# Mutations in a minibinder against an ABC transporter substrate-binding protein

The target is an ABC transporter substrate-binding protein from Sphingomonadales.

Target sequence: MRIPALFALAAAAVSLAGCDDFPKDPDGTLDRVRAERSFRVGLIAPHEGPGAEAGRAFLGRVAAATGAQPVIEAGSAEPLLKRLEEGELDLVIGAMHEKSPWATSVSLLPPLAQTVTPHGKIRLLPIARNGENAWITLLHGEAKAAGVPE

Starting binder sequence: NLYYRLQQIFLKLLEIRDILRKELKKAGGKSEEIKKALKIVKIALLIINKETEKEHKKYKKEKQ

All structures and binding changes described here are computational predictions, not laboratory measurements.

## Trial 1: L11R

L11R gives a predicted loss against the parent sequence (the best design so far, here the starting binder). In binder helix 1, L11 packs against target S107. With a long, charged arginine there, the complex cannot be modelled reliably, so no new contacts can be assigned. L11 is retained.

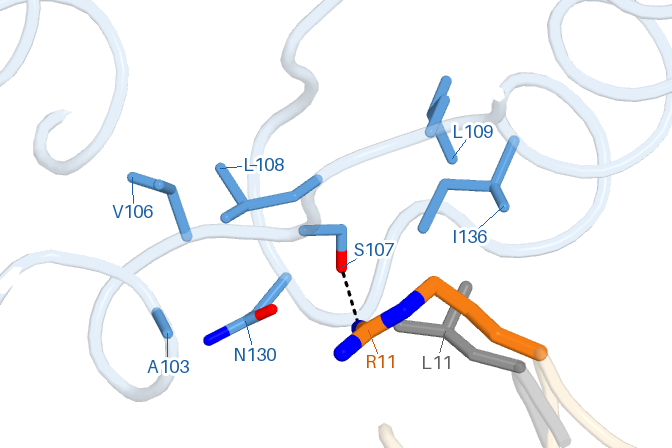
L11R near target V106, S107 and L108, with the old side chain gray, the new one orange and target residues blue. Here and below, any dashes link polar atoms that lie close in one sampled model; only those that persist from model to model count as bonds in the text.

## Trial 2: Q8H and L11G

Together, Q8H and L11G cause a large predicted loss. Binder Q8 only grazes target A103, while L11 rests on target S107. Glycine removes that packing side chain and tends to destabilize helices, which may explain why no dependable binding mode emerges, although histidine could contribute. Both are discarded.

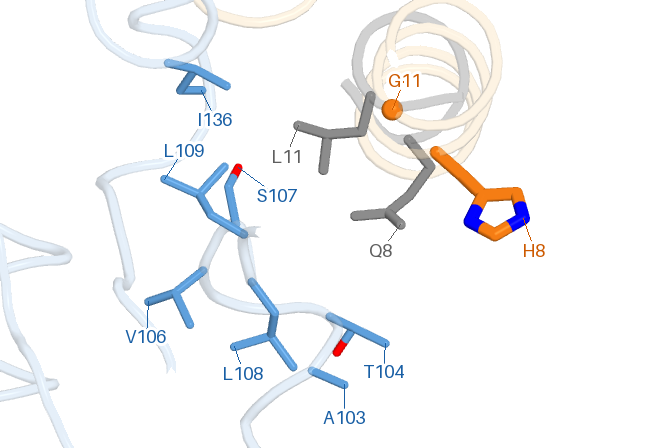
L11G and Q8H beside target A103, T104 and S107.

## Trial 3: Y4Q, F10M and L14F

A large predicted loss follows Y4Q, F10M and L14F. Binder Y4 lies at the fringe of target T104 and N130, whereas F10 packs against target N133 and L14 against target T137 and H140. Reshaping both packing residues may spoil the fit of helix 1, but the variant's placement is too uncertain to tell. None is kept.

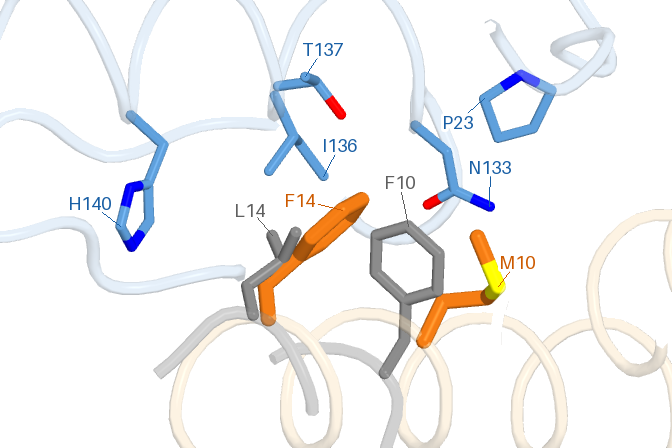
F10M and L14F facing target N133, T137 and H140.

## Trial 4: L11R and T52V

L11R with T52V leaves predicted binding essentially unchanged. Binder R11 preserves leucine's packing on target S107 and adds a hydrogen bond to the backbone of target L108. In helix 2, V52 brushes target G131 and N133, where threonine brushed N133. Valine appears to offset the loss seen with L11R alone, though such faint contacts do not show how. The parent sequence stands.

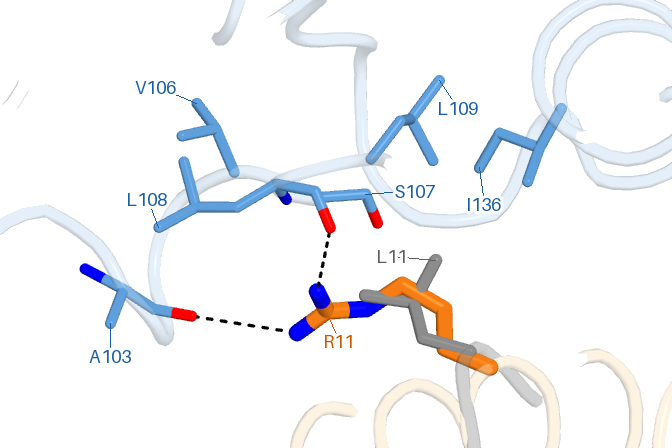
L11R alongside target S107 and L108.

## Trial 5: Y3N, F10N and L46F

The combination Y3N, F10N and L46F produces a large predicted loss. In the parent sequence, Y3 hydrogen-bonds to the backbone of target N130, F10 packs against target N133, and L46 in helix 2 meets target F22. The variant has no credible modelled position. Replacing aromatic rings with small amides plausibly removes packing surface, and F46 may be too bulky. All three are dropped.

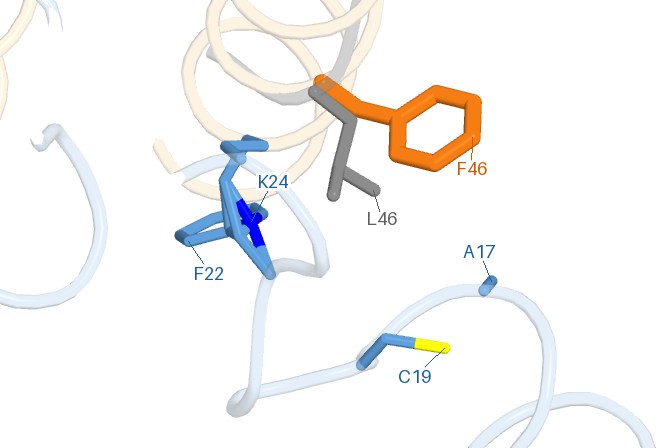
L46F near target F22 and K24, with the variant superimposed on the earlier design's pose.

## Trial 6: L14M, K22L and L46K

L14M, K22L and L46K also bring a large predicted loss. K22L removes a binder positive charge near target K144, which should in principle help. However, L46K puts a charge where leucine packed against target F22, and L14M alters the side chain lying on target T137 and H140. The modelled complex is too uncertain to separate these effects, and the set is rejected.

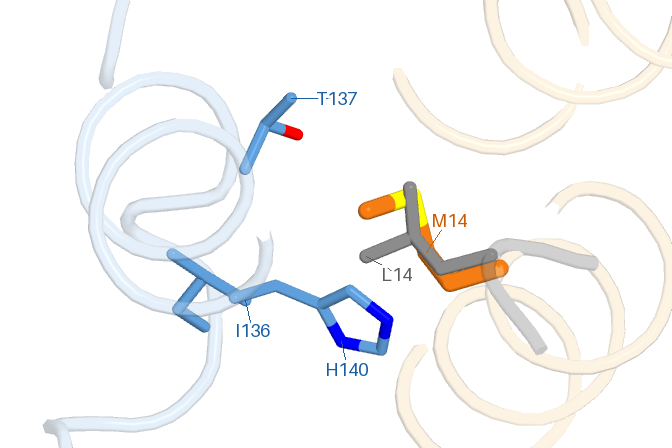
L14M next to target I136, T137 and H140.

## Trial 7: Y3F and E15D

Y3F and E15D yield a predicted gain. Without its hydroxyl, binder residue 3 trades a hydrogen bond to the backbone of target N130 for packing against target N130 and G131. Binder E15 hardly reaches target H140, but the shorter D15 forms a hydrogen bond with it. Either change could be responsible, and both enter the parent sequence.

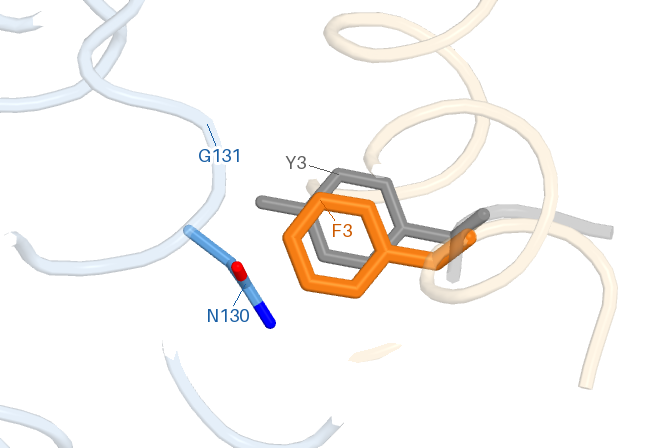
Y3F against target N130 and G131.

## Trial 8: F3Y and F10L

Restoring tyrosine with F3Y while adding F10L results in a predicted loss. Binder Y3 regains its backbone hydrogen bond to target N130 and packs there, but no longer covers target G131. Binder L10 keeps target N133 and exchanges target F22 for I136.

Elsewhere, binder D15 forms a salt bridge with target K144, K50 meets target P23, and T52 hydrogen-bonds to target N133. Binder L11, however, loses its packing on target S107, and D18 its bond to target H140. The new contacts apparently do not compensate, so F3 and F10 remain.

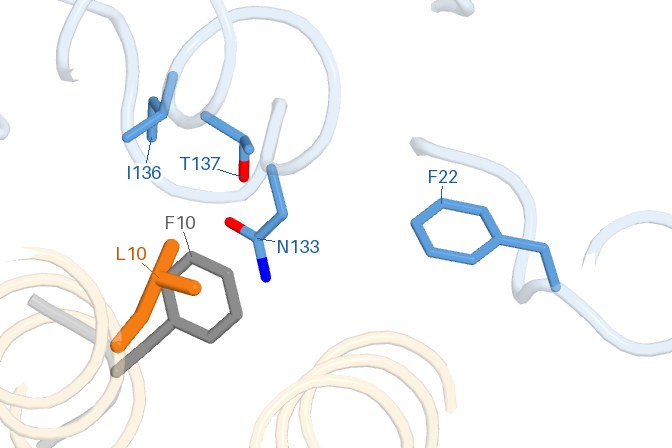
F10L among target F22, N133 and I136.

## Trial 9: R17F and D18N

The outcome of R17F with D18N is a predicted loss. Binder R17 only skims target T137 and H140, while F17 packs on target F22. Binder N18 keeps aspartate's hydrogen bond to target H140 but gives up its charge and its packing against target K144, a possible cause. New packing of binder L14 on target I136 and L46 on target P23, and a salt bridge from binder D15 to target K144, do not rescue the pair. Neither is adopted.

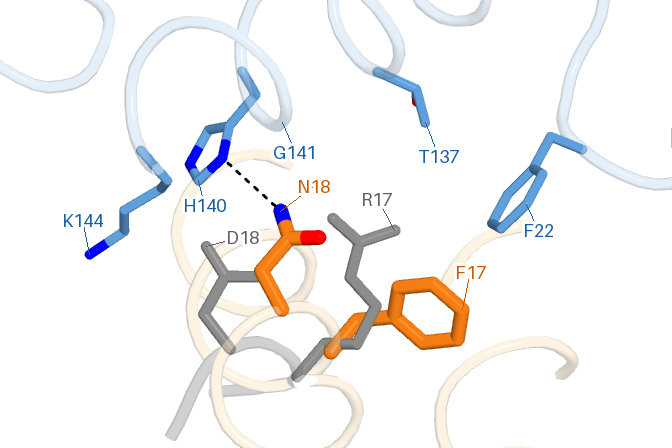
D18N and R17F near target F22, H140 and K144.

## Trial 10: Q7N, R17Q and L45I

Q7N, R17Q and L45I lead to a predicted loss. Binder Q7 hydrogen-bonds to target S107, N133 and the G131 backbone, and packs against target N130. Asparagine, one methylene shorter, keeps only the packing, which suggests that reach matters here. Binder Q17 and I45 make no persistent contact, replacing marginal ones. Binder F10 picks up target I136, but D18 loses its bond to target H140. The parent sequence is unchanged.

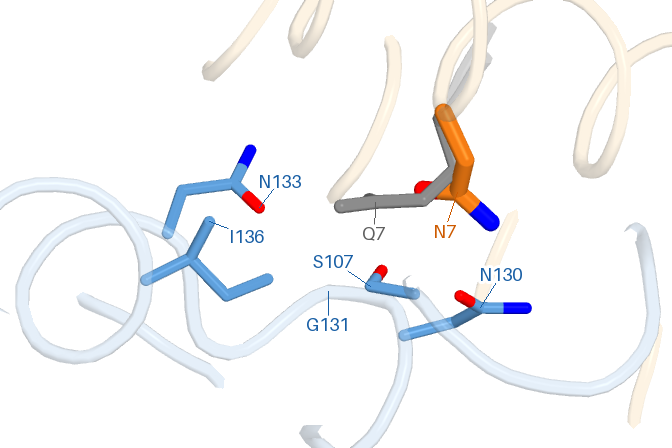
Q7N amid target S107, N130, G131 and N133.

## Trial 11: Q7N, R17Q and T52I

Combining Q7N and R17Q with T52I again gives a predicted loss. Binder N7 retains target N130 and the bond to the G131 backbone, yet still misses target S107 and N133. Binder Q17 stays off the target, D18 again loses its bond to target H140, and I52 is as peripheral as threonine. The shortened residue 7 is the likeliest cause, though it is never separated from R17Q. None is carried forward.

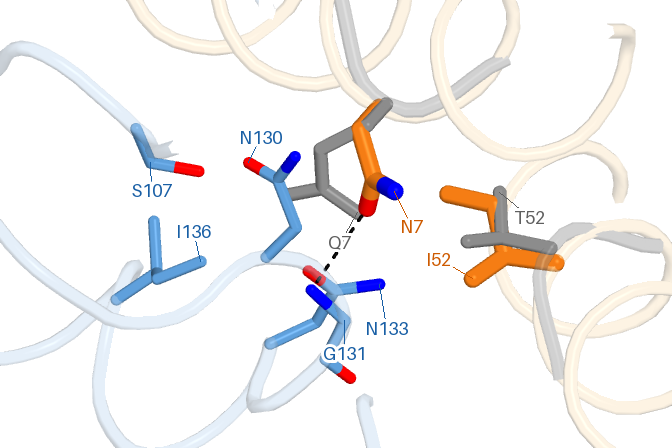
Q7N and T52I around target S107, G131 and N133.

## Trial 12: F10Y, L45F and N49Y

With F10Y, L45F and N49Y, the predicted loss is large. Binder F10 packs against target F22 and N133, L45 lightly touches target F22, and N49 hydrogen-bonds to target N133. Enlarging all three may overcrowd this patch, but no trustworthy complex is available to confirm it. The mutations are discarded.

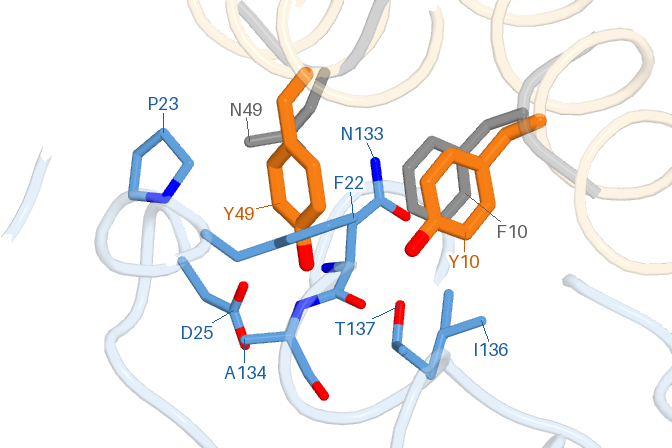
N49Y and F10Y near target F22, P23 and N133, with the variant overlaid on the earlier design's pose.

## Trial 13: E53N

E53N alone delivers a predicted gain. In helix 2, binder E53 makes only glancing contact with target K24 and P26, whereas N53 packs against P26. A shorter, neutral side chain probably sits more comfortably beside the proline ring. N53 joins the parent sequence.

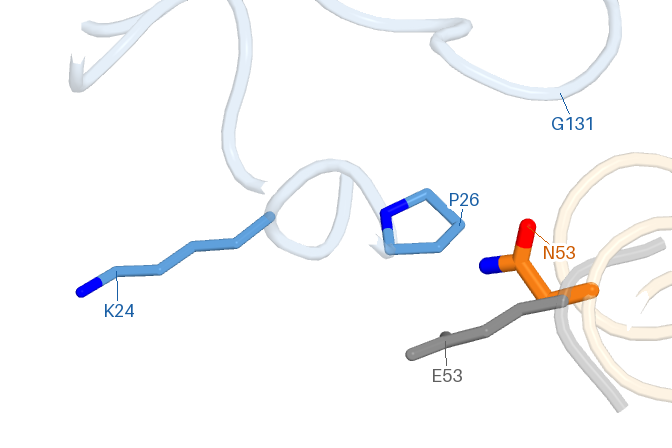
E53N beside target K24 and P26.

## Trial 14: Q8E

Q8E registers a predicted loss. Binder Q8 now packs against target T104, and E8 fails to maintain any target contact. Because the two side chains are similar in size, the likely cause is the charge, which favors exposure to water. Q8 stays.

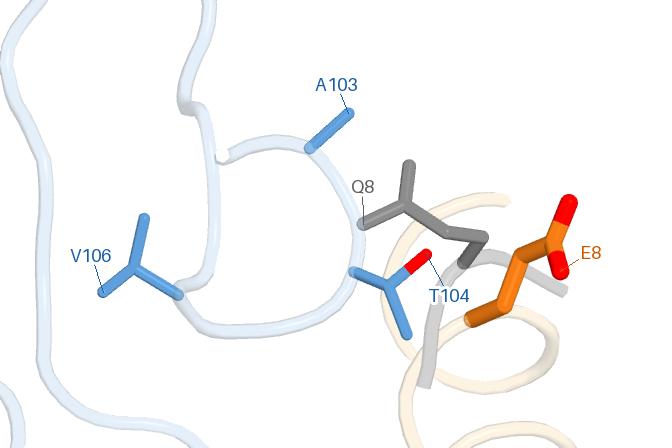
Q8E near target A103, T104 and V106.

## Trial 15: Y4Q, D18F and H56Y

A predicted gain accompanies Y4Q, D18F and H56Y. Binder Q4 settles on target T104, which tyrosine only brushed, along with target E85, S105 and N130. Binder F18 gives up aspartate's hydrogen bond to target H140 and packs against target K144, whose long side chain can suit an aromatic ring. Binder Y56 turns histidine's faint contact with target P26 into packing on P26 and D27, with a hydrogen bond to D27.

The contributions cannot be separated, but Y4Q, also present in trial 3, is evidently tolerated here. All three are kept.

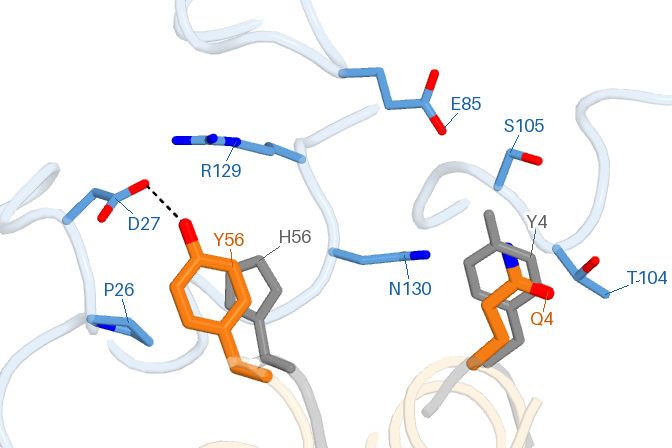
H56Y and Y4Q with target P26, D27 and T104.

## Trial 16: N49D

N49D makes no appreciable difference to predicted binding. Binder D49 preserves asparagine's hydrogen bond to target N133, adds one to the backbone of target K24, and packs against target P23. The cost of partly burying a charge may cancel these additions. The parent sequence keeps N49.

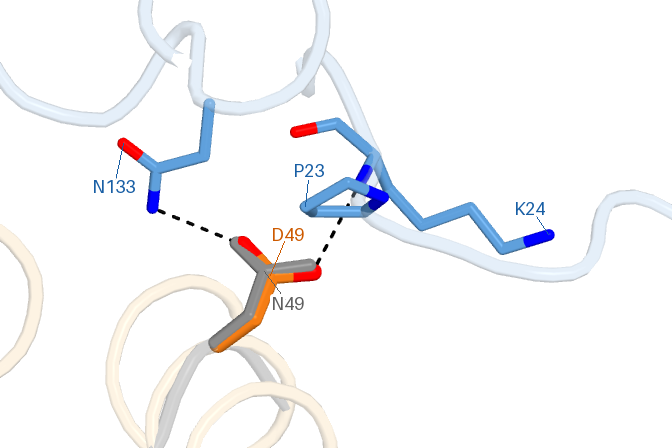
N49D near target P23, K24 and N133, with the old binder superimposed on the new pose.

## Trial 17: K42R, N49D and T52I

K42R, N49D and T52I together produce a predicted gain. Binder K42 packs against target D21 and forms a salt bridge with it, while R42 scarcely meets it. Binder D49 repeats its contacts from trial 16, and I52, like threonine, only grazes target G131 and N133. Since N49D alone is neutral, the gain appears to need K42R, T52I or both, but the contacts do not explain it. All three are adopted.

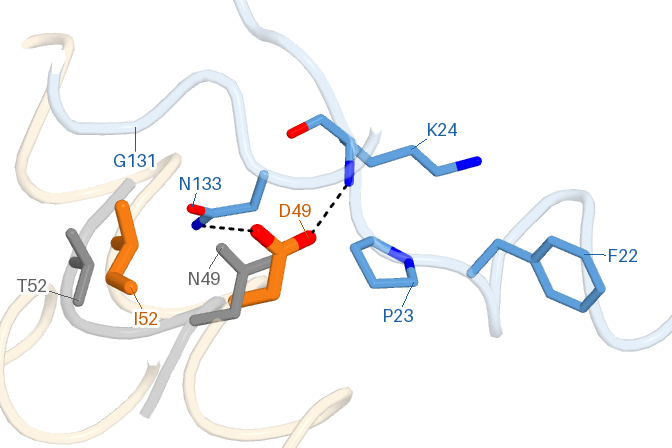
N49D and T52I near target P23, K24, G131 and N133.

## Final design

The best design comes from trial 17 and carries Y3F, Y4Q, E15D, D18F, K42R, N49D, T52I, E53N and H56Y. It shows a large predicted gain over the starting binder, and its interface is modelled with confidence.

Final binder sequence: NLFQRLQQIFLKLLDIRFILRKELKKAGGKSEEIKKALKIVRIALLIIDKEINKEYKKYKKEKQ

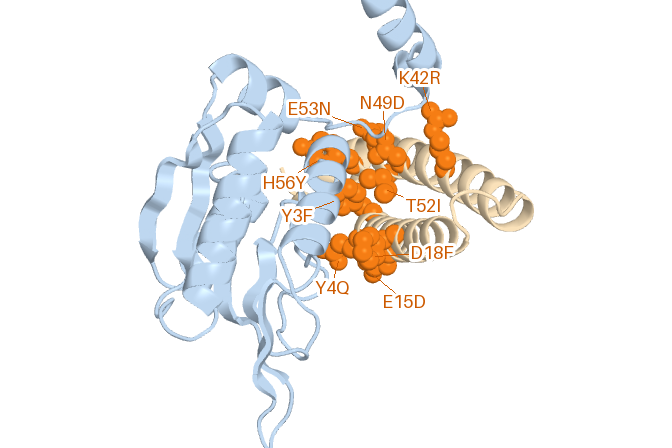
The final complex, with the target pale blue, the binder pale orange and side chains that differ from the start as orange spheres.

## What the predictions favor

On binder helix 1, the predictions favor glutamine at position 7, long enough to link target S107, G131 and N133. Nonpolar packing surrounds it: binder F3 on target N130 and G131, F10 on target P23 and N133, L11 on target S107, and L14 on target T137 and H140. Neutral glutamines at binder positions 4 and 8 suit target T104, while binder D15 bonds to target H140 and F18 lies against target K144.

On helix 2, they favor binder L46 against target D21 and F22, asparagine or aspartate at position 49 for target N133, and tyrosine at 56 for target P26 and D27. Asparagine is preferred to glutamate at binder position 53, although its packing does not persist in the final model.

The predictions argue against a negative charge at binder position 8, a shorter side chain at 7, glycine at 11, and crowding target F22 and N133 with larger residues. Every variant that replaces binder F10, L14 or L46 shows a predicted loss. Most of these preferences rest on combined mutations, so they are firmer for the groups tested than for any single residue.